The binder, a 72-residue miniprotein, covered a surface formed by the target's N-terminal strand, a neighboring helix and the loop after it. This surface was largely hydrophobic but included charged and polar side chains. The target was a glucose-6-phosphate dehydrogenase NAD-binding domain-containing protein from Oscillatoriales, possibly a single domain of it.

Target sequence: MAKTLILHGSSGDLSQRQILPALLILHKTGQLNSMKIIALAMEPWDTDTFASKMWEAMLAKNSVPKGYTESDWLDFVQEKVLYMNLNLEVSDEKQVA

Starting binder: DYFAEILKLIIELPPEKGKSLIMHIFPQREGTDDAMIVNQNDGKTLPLAVSPKVPLKEMKRIVKEEIDKFLA

Here is the predicted structure of the unmutated complex.
């Protein structure tokens, strides 16, 4: 069975300080398995831009897990994350947002 | 990492038989580690108030209690 994590406000403070660093750790330790992450926010970014912006943000907030590299982060994002800019949606879907 | 251990408990929630599990994380308050976890399939919510001031063992116990309520 597939598991999907939908991260709201994915470009924000909690994501930068806690959630994204934690997901990176769990990915590198093999604990995400087949899970995928949908990162939602308002910035007009594609997933690659999200990755570079959040790496910079984690560095600035000193939240990059010790011993982890930008390569580790980019591998995680490439494998697990899809960023969706909410401004591109025509209407909100009937889902818990 | 403290938050990674807590998040691990959330992501280990079992999916319903024959269904994919879709979980939402909503930040609750700026400047805090508070979040609301929502299971899209049944709409049940799990409030998550993480504070590094609380020892990890106690926070795990609290989260496991909330998970039990969530699964009930």
């Amino acid at each position: 069975m597939a598991k999907t994590l939908i991260l709201h406000g994915s470009s924000g403070d909690l994501s930068q300080r806690q959630i994204l660093p934690a997901l990176l750790i769990l990915h590198k330790t093999g604990q995400l398995n087949s899970m995928k992450i949908i990162a939602l926010a308002m910035e007009p970014w594609d997933t690659d831009t999200f990755a570079s912006k959040m790496w910079e943000a984690m560095l600035a907030k000193n939240s990059v897990p010790k011993g982890y590299t930008e390569s580790d982060w980019l591998d995680f994002v490439q494998e697990k994350v899809l960023y969706m800019n909410l401004n591109l949606e025509v209407s909100d879907e009937k889902q818990v947002a | 990492d403290y938050f990674a251990e807590i998040l691990k408990l959330i992501i280990e929630l079992p999916p319903e038989k024959g269904k994919s599990l879709i979980m939402h994380i909503f930040p609750q308050r700026e400047g805090t580690d508070d979040a609301m976890i929502v299971n899209q399939n049944d709409g049940k919510t799990l409030p998550l108030a993480v504070s590094p001031k609380v020892p990890l063992k106690e926070m795990k116990r609290i989260v496991k209690e909330e998970i039990d309520k969530f699964l009930a």

The binder's first strand paired with the target's strand through the backbones of binder L21, M23 and I25, and its first helix lay against the target's helix. Each variant was made from and compared with the reference, the best design up to that point. All structures, gains, losses and neutral effects were computational estimates, not measurements.

## Variant 1: D33Q

Binder loop residue D33 formed a salt bridge with target R17, hydrogen-bonded to target Q18 and touched target L14. Given D33Q, the model expected diminished binding. The variant could not be placed reliably on the target. Glutamine can hydrogen-bond but has no charge, so losing the attraction to the arginine was a plausible cause.

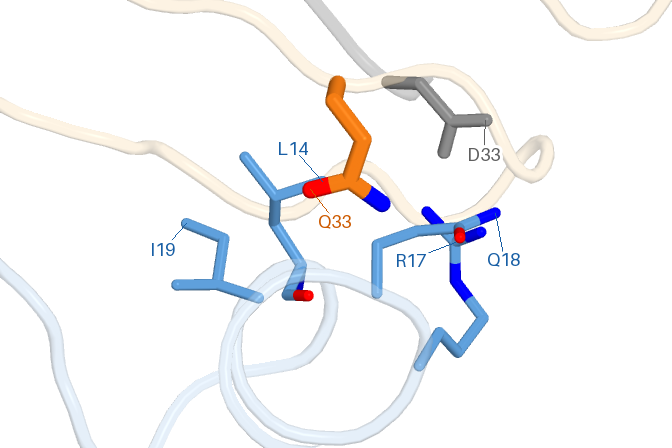
D33Q overlaid on the reference pose, with the old side chain gray, the new one orange and target L14, R17, Q18 and I19 blue. In every panel, a dashed line is a polar contact in that particular model; only those that persist from model to model count as bonds in the text.

## Variant 2: S20A

S20, in the loop before the binder's first strand, rested against target A2. S20A made for a worse predicted binder. No dependable pose emerged, though the result suggested that this loop preferred a polar side chain.

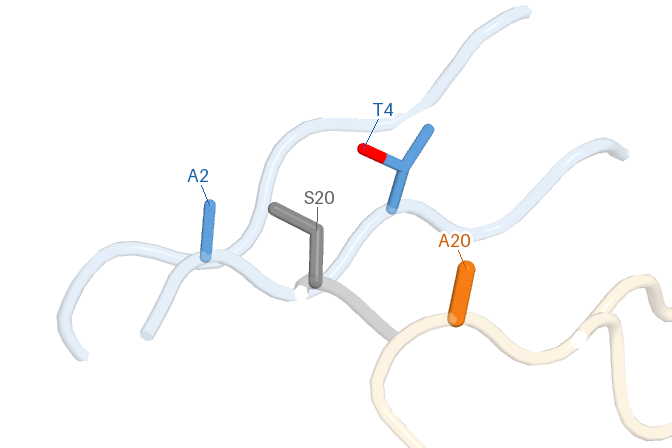
S20A overlaid on the reference pose, near target A2 and T4.

## Variant 3: I22F

I22, in the binder's pairing strand, lay against target I6. The computed binding call for I22F was a large loss. The complex was too uncertain to show new contacts. A bulky ring may have fitted poorly where a β-branched side chain had supported the strand.

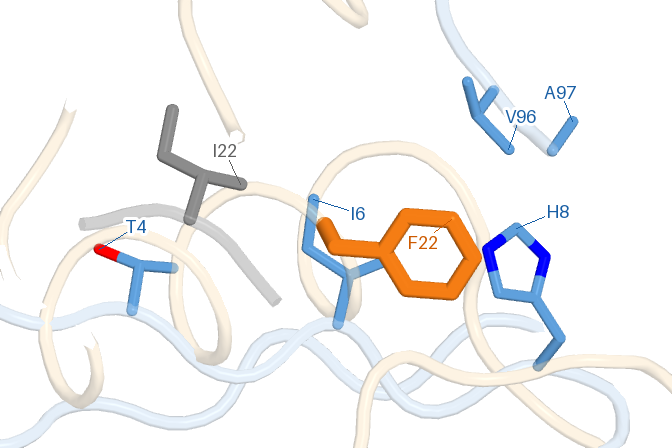
I22F overlaid on the reference pose, near target T4, I6 and H8.

## Variant 4: K19E

Binder loop residue K19 only grazed target M1. In silico, K19E was expected to lower affinity sharply. No clear binding mode was found, and the faint original contact did not explain why reversing the charge cost so much.

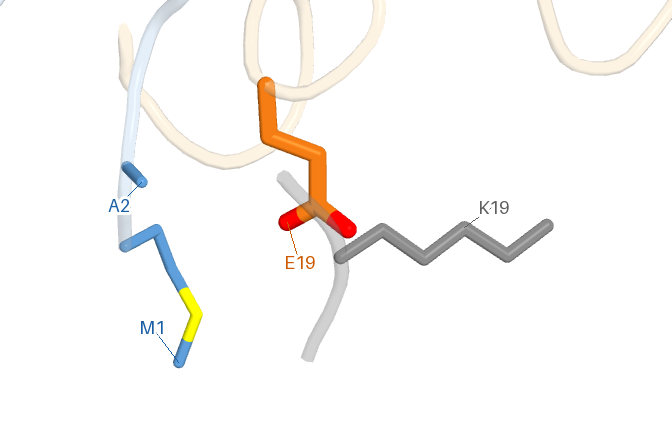
K19E overlaid on the reference pose, beside target M1 and A2.

## Variant 5: S20D

This replacement put a carboxylate on the binder loop where S20 touched target A2. Given S20D, the model expected greatly improved binding, and the variant became the reference.

D20 had no persistent target contact in this structure. Elsewhere, binder M23 gained packing against target L5 and binder I25 against target I19, while binder A4 and L7 lost contacts with the target's helix. Since alanine had done worse, aspartate may have favored a loop shape that seated the strand better.

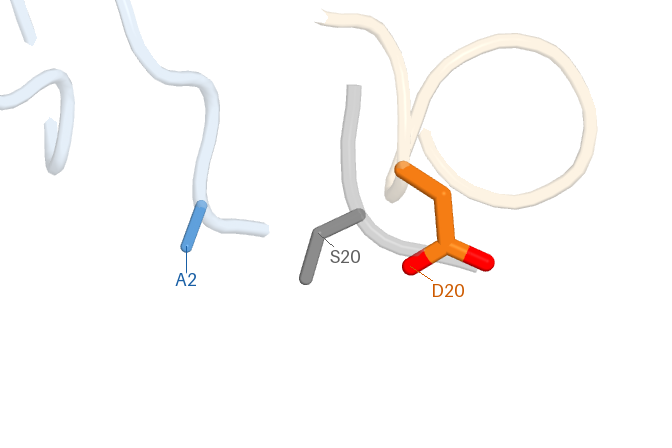
S20D beside target A2.

## Variant 6: D1N+D33E

Binder D1, at the start of the first helix, touched target I25, while binder D33 engaged target R17 and Q18. Against the target, D1N+D33E made for a worse binder in the model.

N1 added a contact with target A22, and E33 kept the salt bridge and hydrogen bond, but the backbone of binder T32 lost its bond to target R17. The longer glutamate may have shifted the loop, although neither replacement was tested alone.

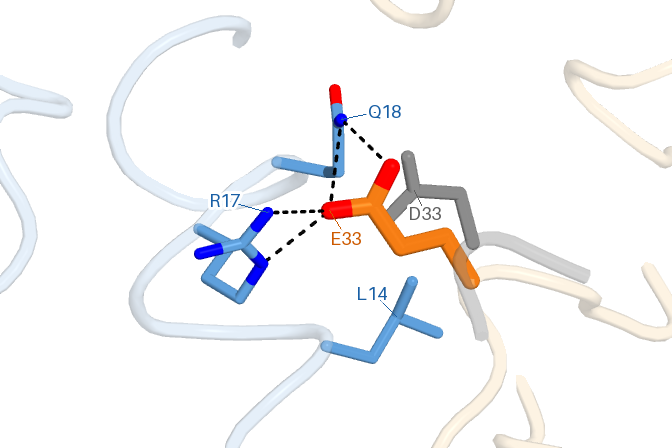
D33E with target L14, R17 and Q18.

## Variant 7: I11L+P14V

In the binder's first helix, I11 touched target L32 and M35 and bonded through its backbone to target K3; P14 had no lasting contact. The predicted call for I11L+P14V was a large loss.

L11 no longer reached target L32, and the strand packing gained with S20D disappeared. Either the altered branching or the removal of proline could have repositioned the helix.

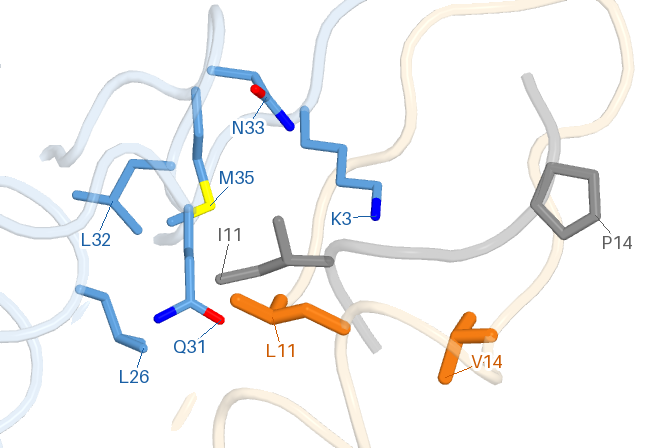
I11L+P14V near target K3, L32 and M35.

## Variant 8: K53G

K53 sat in a binder loop without a regular partner on the target. In silico, K53G was expected to reduce affinity greatly. G53 also made no stable contact, but the first helix repacked, with binder A4 leaving target A22 and L26. Glycine may have loosened the fold, though the contacts gave no direct explanation.

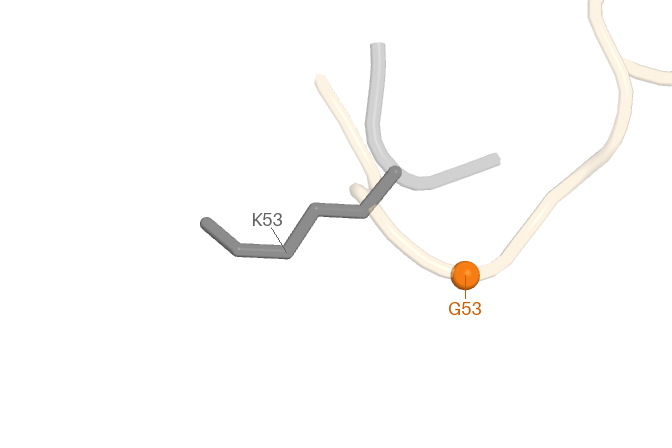
K53G with the old binder overlaid on the new pose and no target residue close enough to draw.

## Variant 9: I10Y

I10, in the binder's first helix, brushed target K3. Given I10Y, the model expected much weaker binding. Y10 found no lasting partner, and binder M23 and I25 lost their packing against target L5 and I19, respectively. The large ring may have disturbed how the binder's helix and strand sat together.

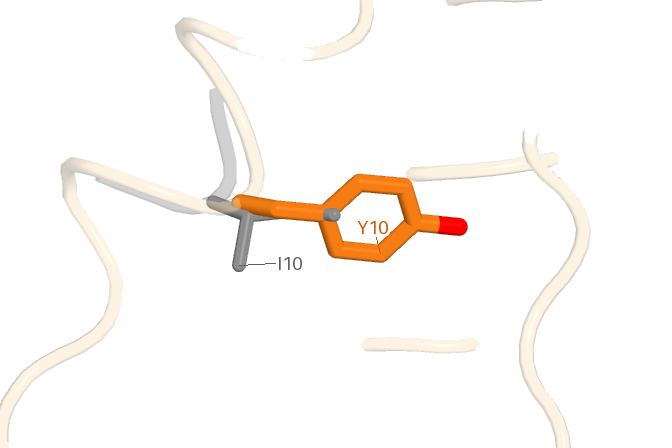
I10Y, with no target residue close enough to draw.

## Variant 10: F3Y

F3, early in the binder's first helix, lay against target Q18 and I19. F3Y made for an essentially unchanged binder in the prediction and was not carried forward. Y3 kept both contacts, suggesting that the ring did the packing and the hydroxyl was simply tolerated.

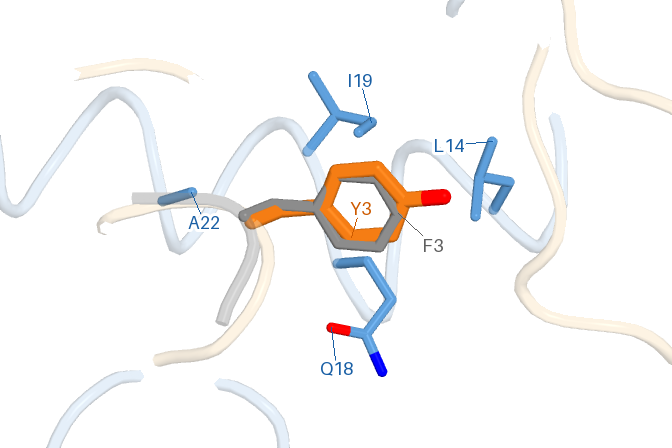
F3Y with target L14, Q18, I19 and A22.

## Variant 11: I25V

Binder strand residue I25 paired with the backbone of target I6 and H8, and its side chain nestled among target L5, L7 and I19. The computed call for I25V was a large loss. No trustworthy pose remained. Valine keeps the β-branch but is one carbon smaller, so it probably underfilled this hydrophobic site.

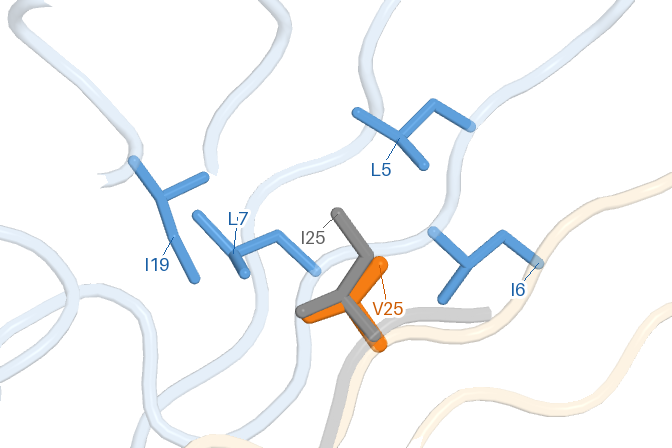
I25V with target L5, I6, L7 and I19.

## Variant 12: P47Y

P47, in the binder's third strand, had no consistent target contact. In silico, P47Y left expected affinity about the same, and the reference was retained. Y47 did not engage the target either, which probably explained the tolerance despite some contact changes elsewhere.

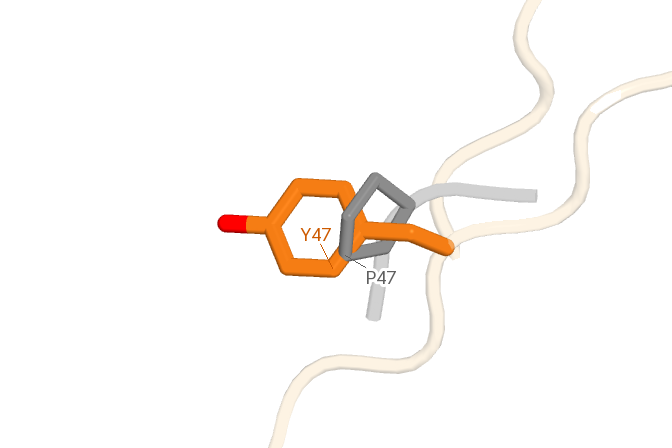
P47Y, with no target residue in drawing range.

## Variant 13: P14F+E58K

Neither P14 in the binder's first helix nor E58 in its second held a contact with the target. Given P14F+E58K, the model expected improved binding, and both replacements joined S20D in the reference.

The backbone of F14 hydrogen-bonded to target K3, and binder L21 gained packing against the same lysine, while K58 stayed unengaged. Removing proline frees a backbone NH and relaxes the local geometry, which may have helped, but the two contributions could not be separated.

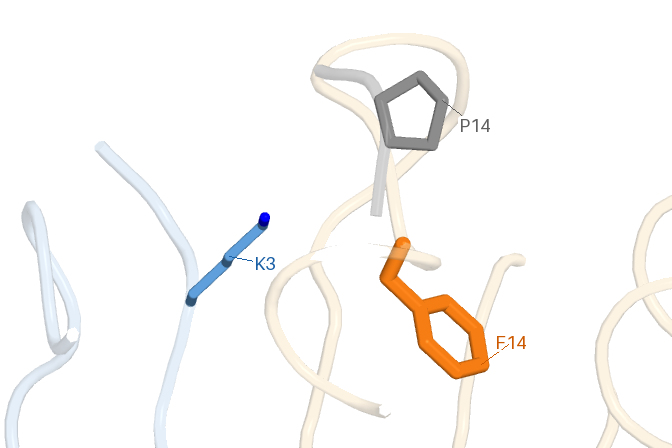
P14F near target K3, with the old binder overlaid on the new pose.

## Variant 14: M23L

Binder strand residue M23 paired with target T4 and I6 and leaned on target L5. M23L made for a much worse predicted binder. L23 kept those contacts, but binder I11 and F14 lost their backbone bonds to target K3 as the helix end rearranged. Branched leucine may have fitted less easily than flexible methionine.

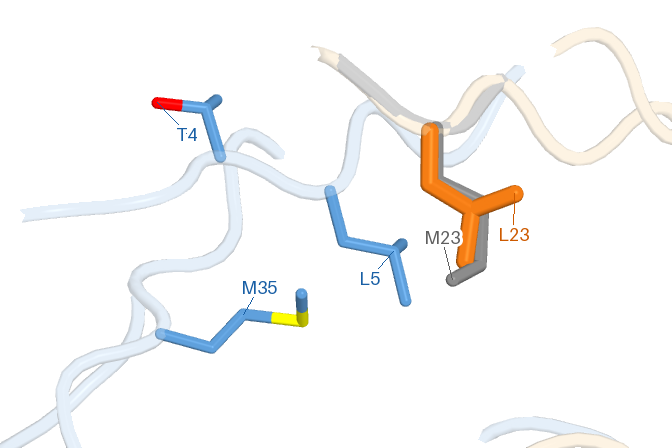
M23L with target T4, L5 and M35.

## Variant 15: P15D

P15, at the end of the binder's first helix, made only glancing contact with target K3. The computed call for P15D was a gain, and this variant became the reference.

D15 packed against target K3, formed a salt bridge with it and hydrogen-bonded to target N33. These interactions apparently outweighed the loss of the backbone bonds from binder I11 and F14 to that lysine.

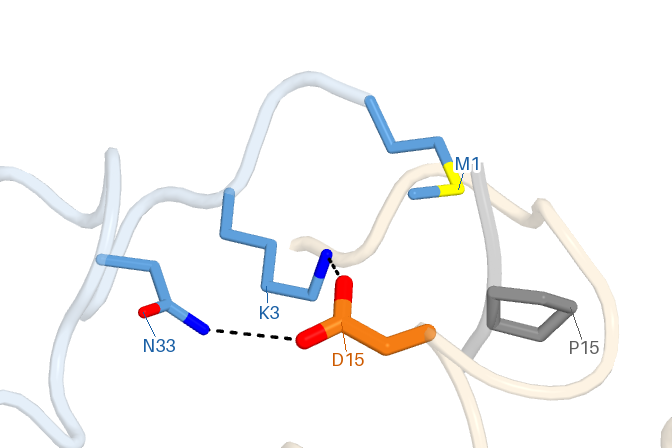
P15D with target M1, K3 and N33.

## Variant 16: L21R

L21, at the start of the binder's first strand, paired with target A2 and T4 and lay along target K3. In silico, L21R was expected to lower affinity steeply.

R21 touched target M1 and stayed paired with target T4, but the pairing with target A2 and the salt bridge from binder D15 were lost. A positive charge was probably a poor substitute for a hydrophobic surface beside the target's lysine.

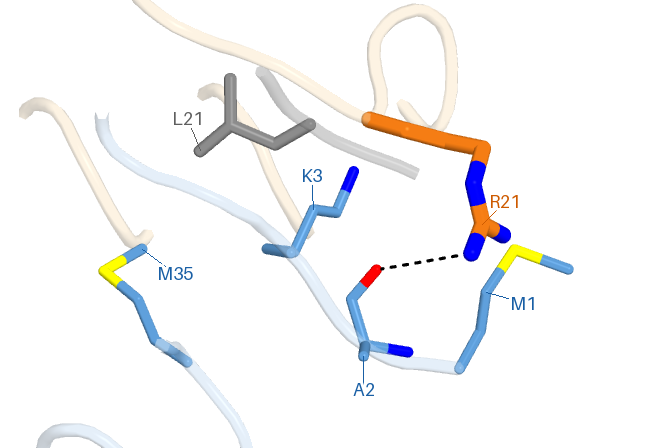
L21R with target M1, A2, K3 and M35.

## Variant 17: G18F

Binder loop residue G18 scarcely reached target M1. Given G18F, the model expected greatly diminished binding. F18 only skimmed target K3, while binder A4 lost target L26 and binder I11 lost target K3. The loop may have needed backbone angles that glycine adopts most easily.

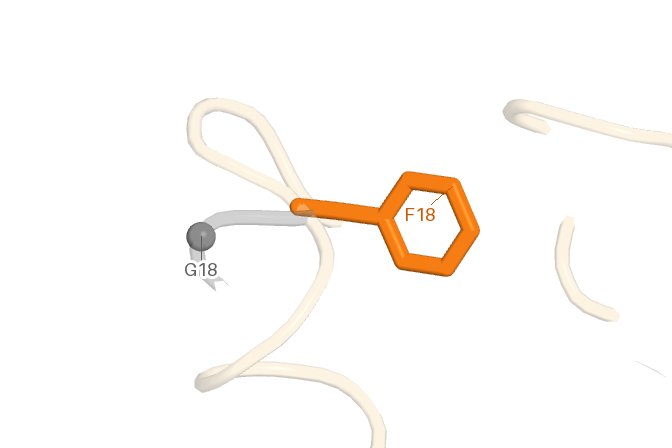
G18F with the old binder overlaid on the new pose and no target residue in drawing range.

## Variant 18: D15L

At the end of the binder's first helix, D15 held a salt bridge to target K3 and a hydrogen bond to target N33. D15L made for a far worse binder in the model. L15 packed against target K3 and M35 but could make neither polar interaction. With proline also inferior here, the carboxylate seemed to be what mattered.

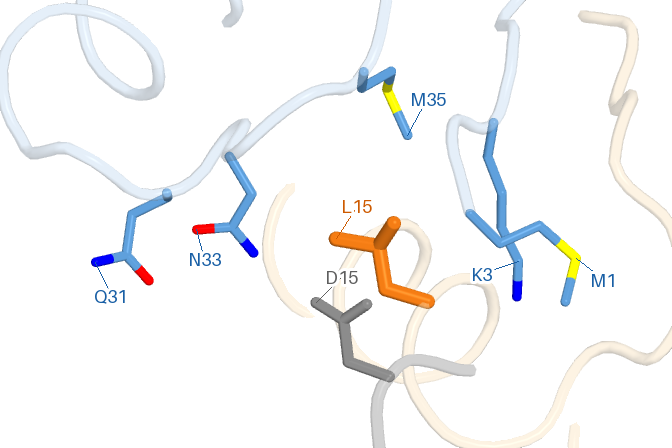
D15L near target K3, N33 and M35.

## Variant 19: L21A

This replacement shortened binder L21, the strand residue that paired with target A2 and T4 and touched target K3. The predicted call for L21A was a large loss.

A21 only grazed target K3 and T4, and binder D15 lost its salt bridge and hydrogen bond. Together with the arginine result, this suggested that leucine's hydrophobic bulk anchored the strand end and positioned the target's lysine.

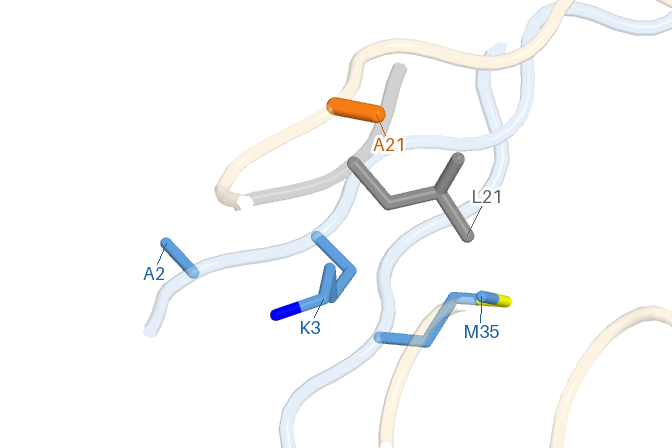
L21A with target A2, K3 and M35.

## The resulting design

The best design was variant 15, carrying P14F+P15D+S20D+E58K. It was predicted to bind far better than the starting design, and its interface was modelled with confidence.

Final binder: DYFAEILKLIIELFDEKGKDLIMHIFPQREGTDDAMIVNQNDGKTLPLAVSPKVPLKKMKRIVKEEIDKFLA

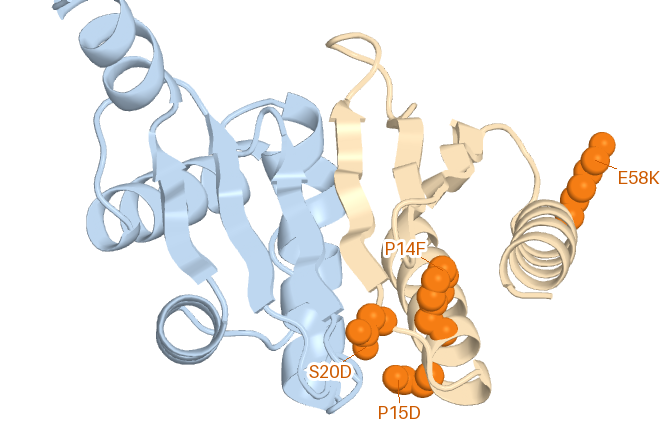
The final complex, with the target pale blue, the binder pale orange and side chains that differ from the start as orange spheres.

## What the target wanted

The predictions favored a binder strand paired with target A2 through H8 and backed by well-fitted hydrophobic side chains: leucine at binder position 21 against target K3, methionine at 23 against target L5, and isoleucine at 25 among target L5, L7 and I19. On the binder's helix, either phenylalanine or tyrosine at position 3 suited target Q18 and I19.

Around this core they favored acidic residues, with binder D15 facing target K3 and N33, and binder D33 facing target R17 and Q18. Aspartate was also preferred at binder position 20, where it hydrogen-bonded to the backbone of target A2 in the final complex. Binder F14 and K58 were supported only as a pair.

The predictions argued against removing the charge at binder positions 15 or 33, placing aromatic rings at 10, 18 or 22, shrinking or charging position 21, and even conservative replacements at 23 and 25. They also disfavored K19E and K53G, so having little target contact did not make a binder position safe to change.